The target is a bacterial plasmid stabilization protein: MRRRIVFSPEAQADLLSLYDYIADQSGEARAIAYVEQIEAYCRGFVTFPKRGTRRDDIRDGLRTVGFKRRLTIAFHVEPDRVVFDRILYGGRDVERAFH

The starting binder is a nanobody (VHH): EVQLVESGGGLVQAGGSLRLFCAASGFTSSFLSEAWLRQAPGKRREWVALINDDGIILYADSVKDRFTISRDNAKNTVSLQMNSLKPEDTAIYFCARQLSALKFLWGQGTQVTVSS

In silico complex, binder last:
């Protein structure tokens, strides 16, 4: 079954902040490459969305997955889409992000 | 080509108000979000307000309840109303438009200075 992917408003803000942080630290070329890797990884969810760790203890239906050791991607799966709820960099606490 | 141009910056006393505008020149078919960011002297640029294509609005905690983002689709503009301004709000303010997960457009920035 194929689903579309959607980024929540919070995840959109997370991506903007991450892009700007990496561009400031390492230049725009590296920021673009890093965000491209995130996007490519997220596109794989259209085919195989039920990945990572279930975190129903935080929010019913929530899942998390690690990406490149520095990102935690929080998402949930709906019948017709995968919703990326947060893109958390640098060991940010998932539990706090959903309070 | 689409260009973003900020306006409305200036000098204002603490406690005052200012309204920034971001106008897009040229045609844009669609976008995911519009945002305001700011960069204080010697600091990293930080996101302060975002409005997505569904009209859902987010604010950074530092400006919540003081700043209001608005979109005028007929004029292809987004604005930022800034009330109860503090000296720490002094920064260059940039608008940004997210065209896709990978592509952002940036304005050139407008200076806001809040005197104590």
């Amino acid at each position: 079954m194929r689903r579309r992917i959607v980024f929540s408003p919070e995840a959109q803000a997370d991506l903007l902040s991450l892009y700007d942080y990496i561009a400031d630290q390492s230049g725009e070329a590296r920021a673009i490459a890093y965000v491209e890797q995130i996007e490519a990884y997220c596109r794989g969810f259209v085919t195989f969305p039920k990945r990572g760790t279930r975190r129903d203890d935080i929010r019913d239906g929530l899942r998390t997955v690690g990406f490149k050791r520095r990102l935690t991607i929080a998402f949930h799966v709906e019948p017709d889409r995968v919703v990326f709820d947060r893109i958390l960099y640098g060991g940010r606490d998932v539990e706090r992000a959903f309070h | 080509e689409v260009q973003l141009v900020e306006s409305g910056g200036g000098l204002v006393q603490a406690g005052g108000s200012l309204r920034l505008f971001c106008a897009a020149s040229g045609f844009t078919s669609s976008f995911l979000s519009e945002a305001w960011l700011r960069q204080a002297p010697g600091k990293r640029r930080e996101w302060v307000a975002l409005i997505n294509d569904d009209g859902i609005i987010l604010y950074a905690d530092s400006v919540k309840d003081r700043f209001t983002i608005s979109r005028d689709n007929a004029k292809n503009t987004v604005s930022l109303q800034m009330n109860s301004l503090k000296p720490e709000d002094t920064a260059i303010y940039f608008c940004a438009r997210q065209l896709s997960a990978l592509k952002f457009l940036w304005g050139q920035g407008t200076q806001v200075t809040v005197s104590s």

The site is mostly helical. One stretch of the target runs from Pro9 to Asp20, mixing polar residues with hydrophobic ones such as Leu16 and Tyr19. Another carries Ile32, Val35 and the acidic Glu36 and Glu39, while Phe7 lies on a strand.

All structures and outcomes here are computed predictions, with no assay behind them. Numbering is sequential along each chain and follows no antibody scheme. Each round mutates the incumbent, the best binder so far.

## Round 1: Positions 32 and 56

Q: What do Leu32→Ile in CDR1 and Ile56→Trp in CDR2 do?

A: Predicted binding is essentially unchanged, so the starting design stays. Neither version can be placed reliably on the target, leaving no contacts to interpret.

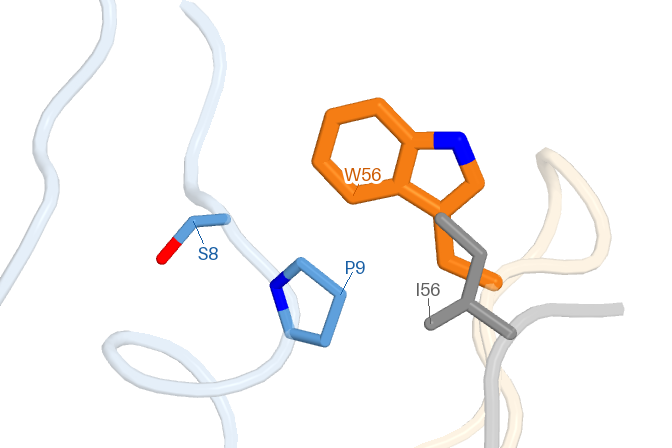
Ile56→Trp near target Ser8 and Pro9, with the old side chain gray, the new one orange and target residues blue. Dashes in these pictures mark polar contacts in a single prediction; a bond that most other predictions lack is treated as absent in the text.

## Round 2: Two aspartates

Q: How does CDR2 take Asn52→Asp and Leu58→Asp?

A: The variant is inferior by the score and is dropped. It adds two negative charges, but with both poses uncertain, the cause is unclear.

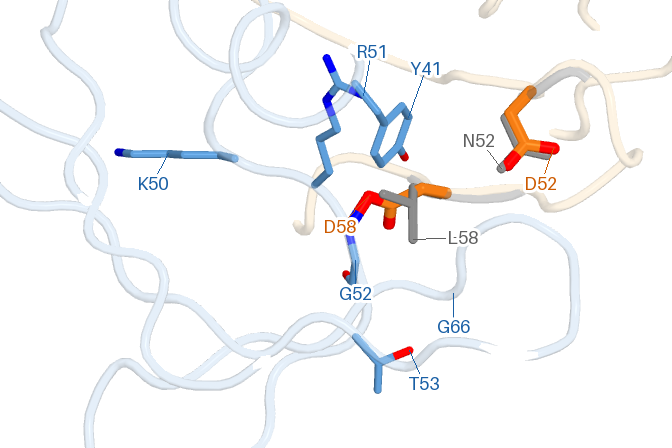
Asn52→Asp and Leu58→Asp, with the old binder laid onto the new pose, near target Lys50, Arg51 and Thr53.

## Round 3: Position 55

Q: What about Gly55→Asp in the same loop?

A: Predicted binding stays about level, and Gly55 remains. The aspartate finds no consistent partner on the target.

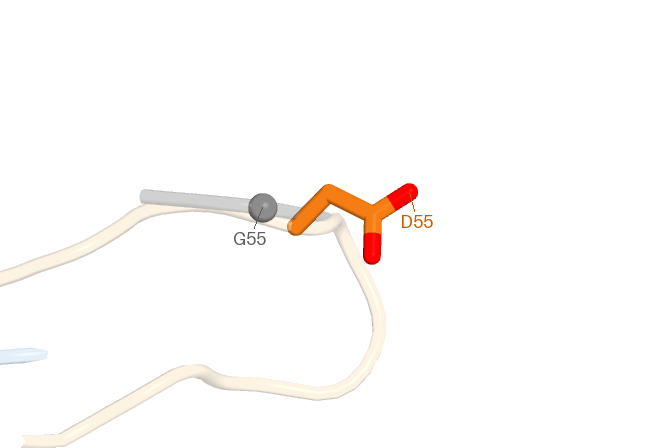
Gly55→Asp, with no target residue close enough to draw.

## Round 4: Position 33

Q: What follows from Ser33→Phe in CDR1?

A: Predicted binding is improved, giving a new incumbent. Where the pose was uncertain, Phe33 now rests against target Gln12 and Leu16. The ring probably supplies a packing surface that little serine lacks.

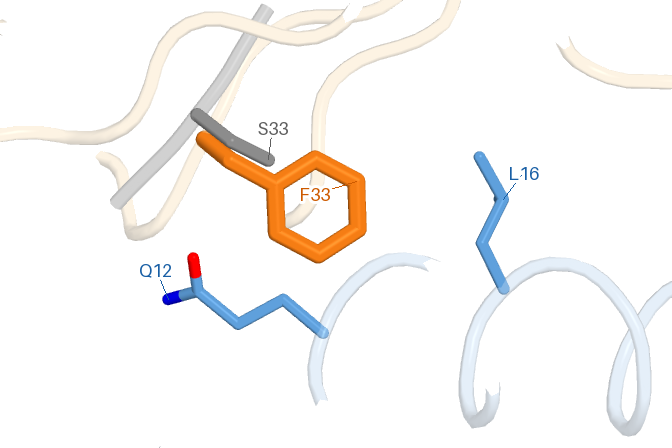
Ser33→Phe beside target Gln12 and Leu16.

## Round 5: Two positive charges

Q: How do Leu50→Lys and Asn52→Arg fare in CDR2?

A: They are far inferior by the score. Leu50 had packed against target Gln12 and Ala13, and Asn52 had hydrogen-bonded to Gln12; now no reliable pose emerges. Long, charged side chains may be hard to bury against this uncharged patch.

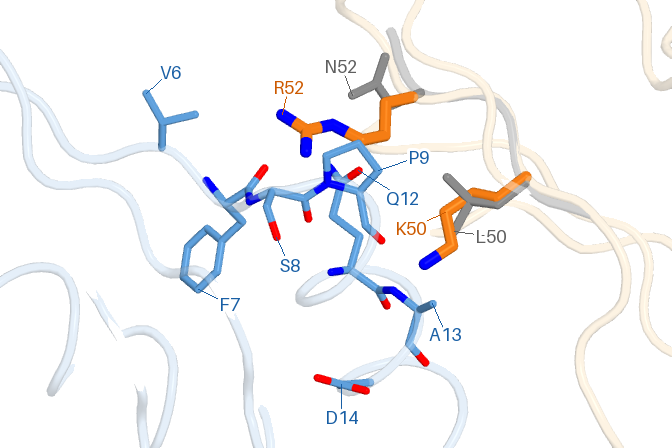
Leu50→Lys and Asn52→Arg, laid onto the earlier design's pose, near target Pro9, Gln12 and Ala13.

## Round 6: Into CDR3

Q: What happens with Leu102→Asn and Phe104→Leu?

A: Predicted binding hardly moves, and the incumbent stays. Position 102 keeps target Glu36 but gives up Glu39, which binder Ala101 picks up. Leu104 meets target Leu16 and Tyr19 as phenylalanine did, suggesting that this contact does not require a ring.

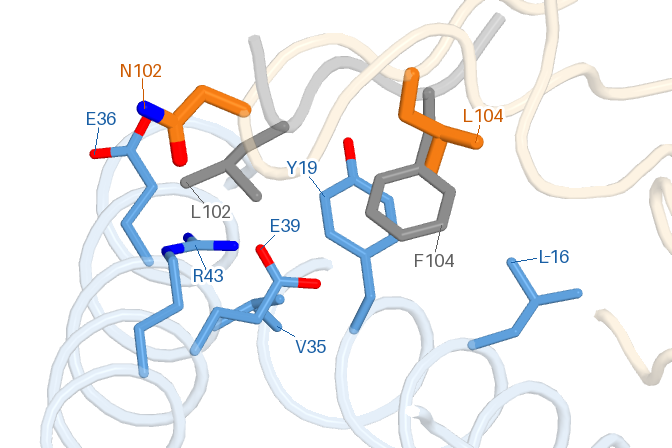
Leu102→Asn and Phe104→Leu with target Leu16, Tyr19, Glu36 and Glu39.

## Round 7: Two phenylalanines

Q: What comes of Phe33→Asp with Phe104→Trp?

A: Predicted binding is sharply reduced. Both original rings leaned on target Leu16, and the variant has no dependable pose. A charge beside that leucine could be responsible, as could tryptophan's bulk.

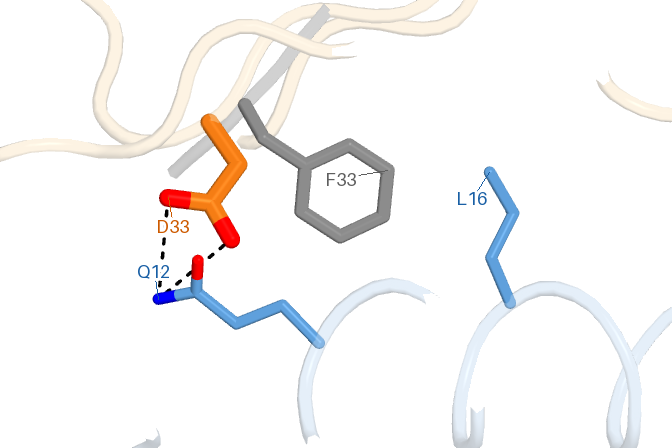
Phe33→Asp near target Gln12 and Leu16.

## Round 8: Positions 35 and 50

Q: And Ala35→Lys in CDR1, paired with Leu50→Ile?

A: This variant is far inferior by the score. Ala35 had grazed target Leu16 while Leu50 lay against Gln12 and Ala13, but the pose now becomes uncertain. Lysine may not fit alanine's space, though isoleucine's different branching could also matter.

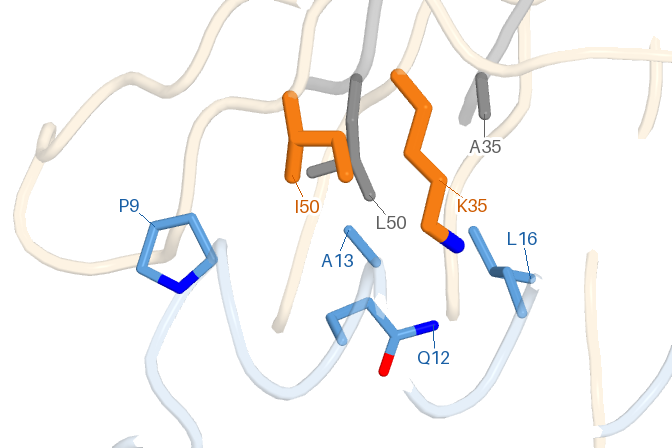
Ala35→Lys and Leu50→Ile with target Pro9, Gln12, Ala13 and Leu16.

## Round 9: Positions 52 and 102

Q: Where do Asn52→Leu and Leu102→His lead?

A: Predicted binding is reduced. His102 gains a hydrogen bond to target Glu36 but lacks leucine's contact with Glu39. Position 52 trades its hydrogen bond to target Gln12 for packing against Pro9, and binder Leu50 also loses Gln12. The losses plausibly outweigh the new bond.

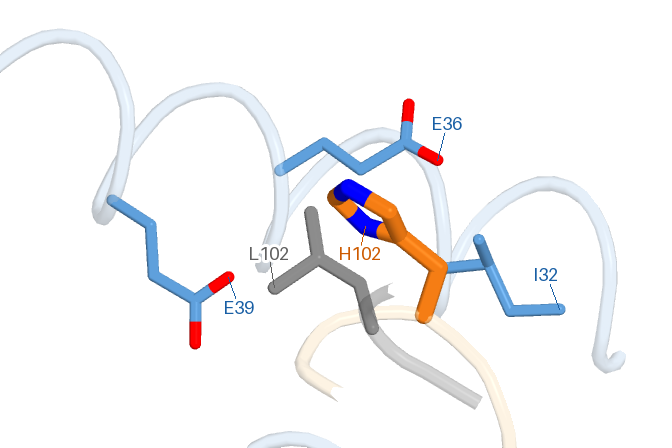
Leu102→His near target Ile32, Glu36 and Glu39.

## Round 10: An amide and a hydroxyl

Q: What is the effect of Ile56→Gln and Phe104→Tyr?

A: Predicted binding is greatly improved, and both mutations carry forward. Position 56 still meets target Pro9, and position 104 still meets Leu16 and Tyr19. Both side chains are more polar, but their unchanged contacts do not explain the gain.

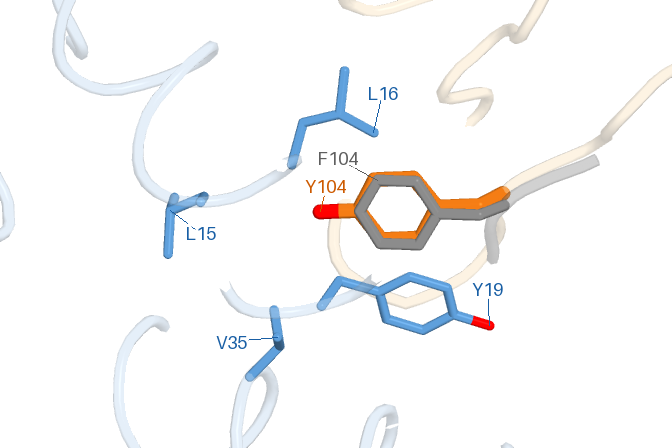
Phe104→Tyr among target Leu15, Leu16, Tyr19 and Val35.

## Round 11: Positions 35 and 104

Q: What if Ala35→Ser accompanies the reversal Tyr104→Phe?

A: The result is about even by the score, so the incumbent stands. Ser35 skims target Leu16 as alanine did, and Phe104 retains Leu16 and Tyr19. This hints that Gln56 mattered in the previous round, although Ser35 could be masking a cost of losing the tyrosine hydroxyl.

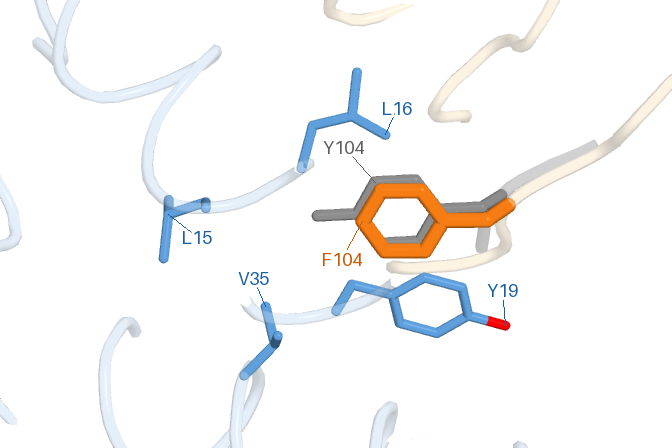
Tyr104→Phe among target Leu15, Leu16, Tyr19 and Val35.

## Round 12: Positions 32 and 52

Q: How does the binder respond to Leu32→Asn and Asn52→Ser?

A: It is inferior by the score. Target Gln12 loses its hydrogen bond from Asn52, its packing with Leu50 and a faint touch from Leu32. A new backbone hydrogen bond from binder Asp53 to Gln12 apparently cannot compensate, even with Ser52 reaching target Pro9 and Leu102 reaching target Val35.

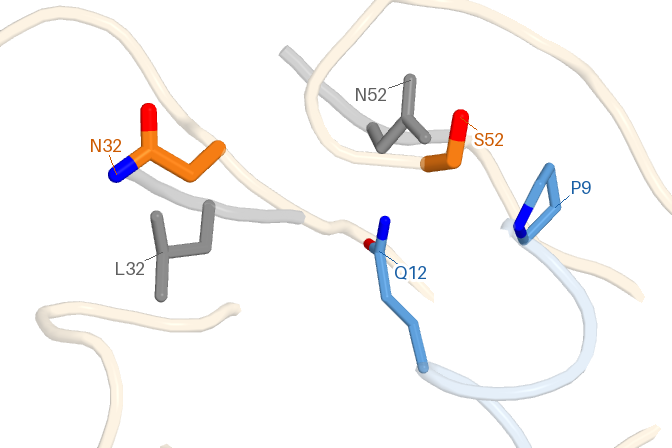
Leu32→Asn and Asn52→Ser beside target Pro9 and Gln12.

## Round 13: Two serines

Q: What do Ala101→Ser and Leu102→Ser do in CDR3?

A: The pair is superior by the score and joins the incumbent. Ala101 had simply rested against target Glu39, and Leu102 against Glu36. Now Ser101 hydrogen-bonds to target Glu39 and Arg43, while Ser102 keeps the packing and bonds to Glu39 and the backbone of Glu36. Binder Gln98 also gains a hydrogen bond to Glu39. Small hydroxyl groups seem to suit this charged patch, offering bonds that hydrocarbon side chains cannot.

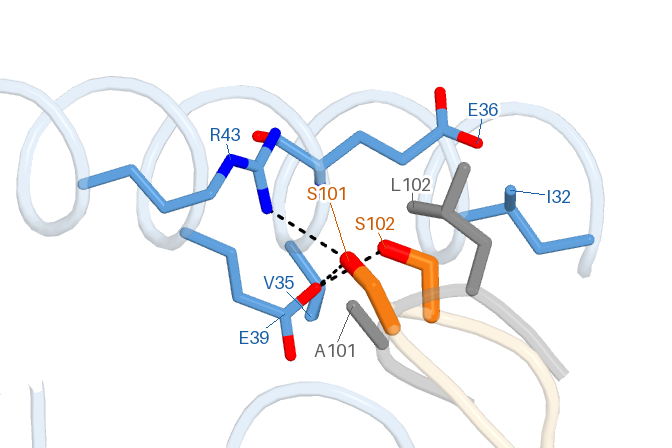
Ala101→Ser and Leu102→Ser with target Glu36, Glu39 and Arg43.

## Round 14: Positions 32 and 101

Q: What changes with Leu32→Thr and Ser101→Arg?

A: Predicted binding is roughly unchanged, and neither is kept. Thr32 brushes target Gln12 as leucine did. Arg101 gives up the bonds to target Glu39 and Arg43 and only grazes Glu36, so those bonds may be dispensable.

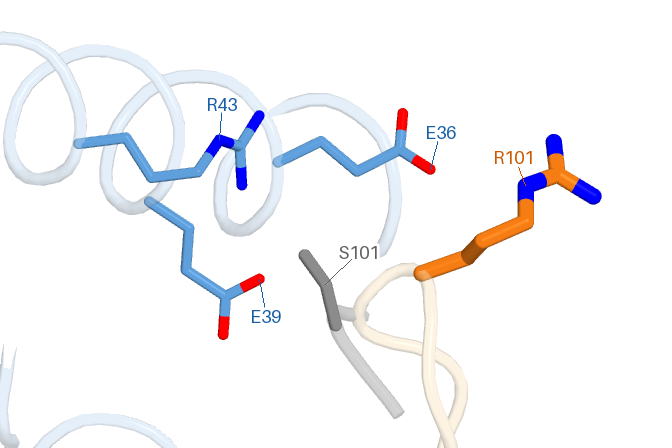
Ser101→Arg near target Glu36, Glu39 and Arg43.

## Round 15: Positions 50 and 101

Q: And if Ser101→Arg comes with Leu50→Met?

A: Predicted binding is reduced. Met50 holds target Gln12 and Ala13 but loses Pro9. Arg101 exchanges serine's hydrogen bonds for packing against target Phe7 and Glu39, while binder Ser102 gains a bond to Glu36. The previous round points suspicion at methionine, though arginine sits differently here.

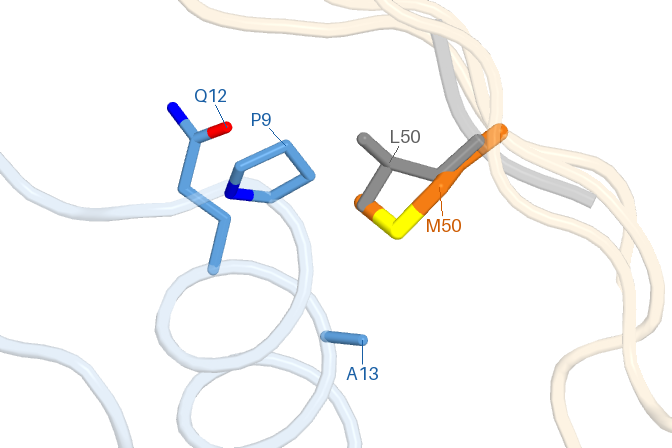
Leu50→Met beside target Pro9, Gln12 and Ala13.

## Round 16: Positions 33 and 52

Q: How do Phe33→Ser and Asn52→Met compare with the incumbent?

A: They roughly tie by the score and are set aside. Ser33 loses the ring's contacts with target Gln12 and Leu16, while Met52 replaces a hydrogen bond with packing against Pro9 and Gln12. Binder Gln98 switches its bond from target Glu39 to Gln12, Ser101 releases Glu39, and Ser102 gains target Ile32 and Val35. This rearrangement may offset the missing ring.

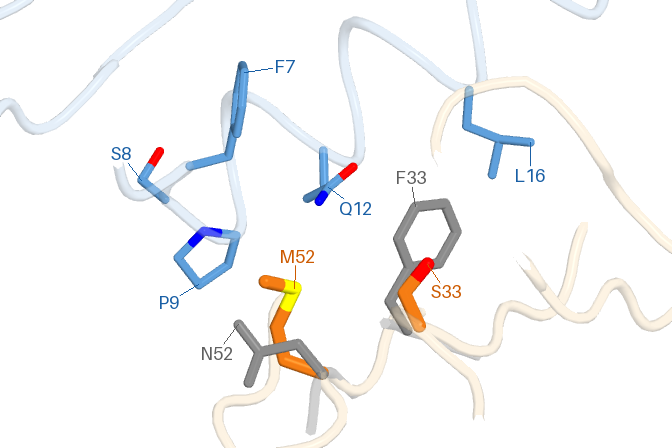
Phe33→Ser and Asn52→Met with target Pro9, Gln12 and Leu16.

## Round 17: Positions 33 and 98

Q: What results from Phe33→Tyr plus Gln98→Arg in CDR3?

A: Predicted binding is improved, and this becomes the incumbent. Arg98 turns a hydrogen bond with target Glu39 into a salt bridge, while Tyr33 keeps target Gln12 but leaves Leu16. Binder Ser102 gains a bond to target Glu36, Tyr104 reaches target Ile32, and Ser101 loses its bond to Glu39. Charge pairing is a plausible cause, but neither mutation is tested alone.

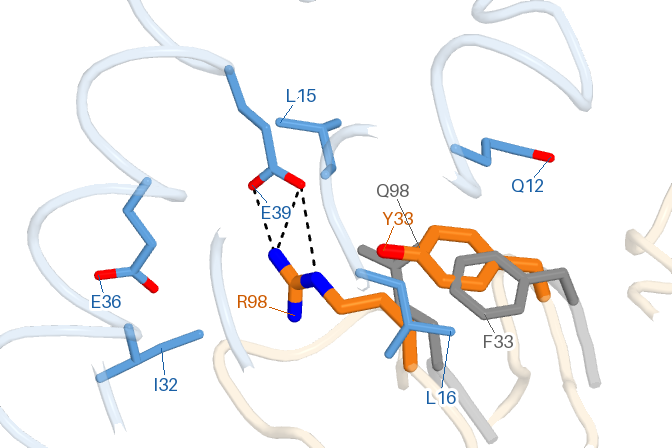
Phe33→Tyr and Gln98→Arg with target Gln12, Leu16, Glu36 and Glu39.

## Round 18: A proline in CDR1

Q: What does Tyr33→Pro do on its own?

A: It is inferior by the score. Proline scarcely reaches target Gln12, where tyrosine had packed. Binder Tyr104 loses target Ile32, although Lys103 picks it up and Ser102 settles against target Glu36. Lost aromatic surface or proline's backbone constraint could explain the drop.

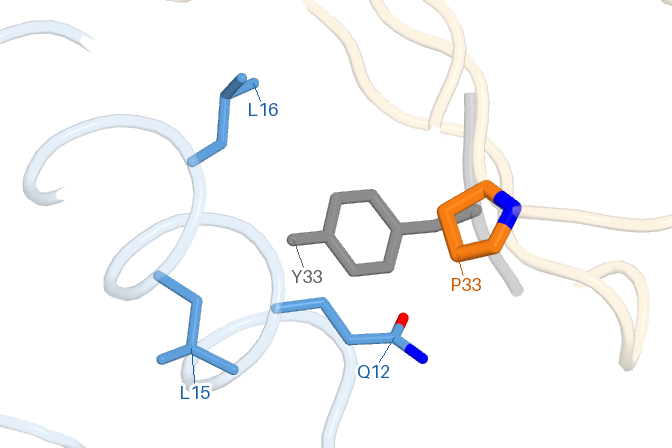
Tyr33→Pro near target Gln12, Leu15 and Leu16.

## What this target wants

The best design comes from round 17: EVQLVESGGGLVQAGGSLRLFCAASGFTSSFLYEAWLRQAPGKRREWVALINDDGQILYADSVKDRFTISRDNAKNTVSLQMNSLKPEDTAIYFCARRLSSSKYLWGQGTQVTVSS

It carries Ser33→Tyr, Ile56→Gln, Gln98→Arg, Ala101→Ser, Leu102→Ser and Phe104→Tyr. It is far superior to the start by the score, and its interface is modelled with confidence.

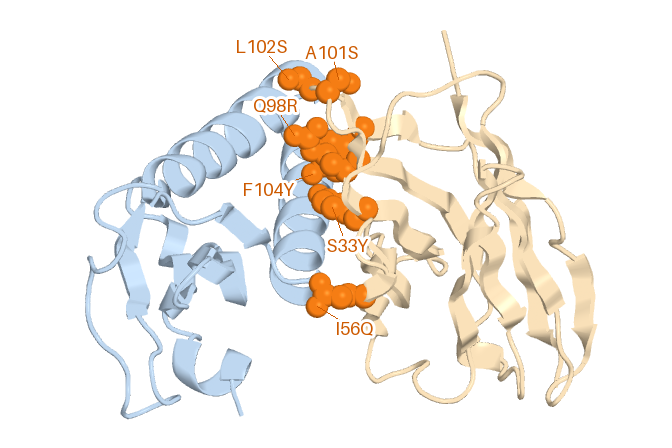
The final complex, with the target pale blue, the binder pale orange and side chains that differ from the start as orange spheres.

The predictions favor packing along the target's Pro9 to Asp20 stretch. Binder Leu50 covers Pro9, Gln12 and Ala13, with Gln56 and Leu58 also on Pro9. An aromatic residue at binder position 33 and a hydrogen-bonding Asn52 suit target Gln12, although Ser33 with Met52 does about as well. Position 104 appears to want a sizeable nonpolar surface against target Leu16 and Tyr19.

The unmutated framework contributes too. Binder Leu37 meets target Leu16, Trp47 meets Ala13, Trp106 covers Leu16, Tyr19 and Asp20, and Arg45 forms a salt bridge with Asp20.

At target Glu36 and Glu39, the predictions favor polar partners: arginine at binder position 98 and serines at 101 and 102, with 101 apparently tolerant of change.

They disfavor proline at binder position 33 and most variants that replace Leu50 or Asn52. The largest predicted losses all involve a new charge at 33, 35, 50 or 52. Those mutations come in pairs, so blame is uncertain, but the pattern argues for uncharged side chains at these positions facing target Gln12, Ala13 and Leu16.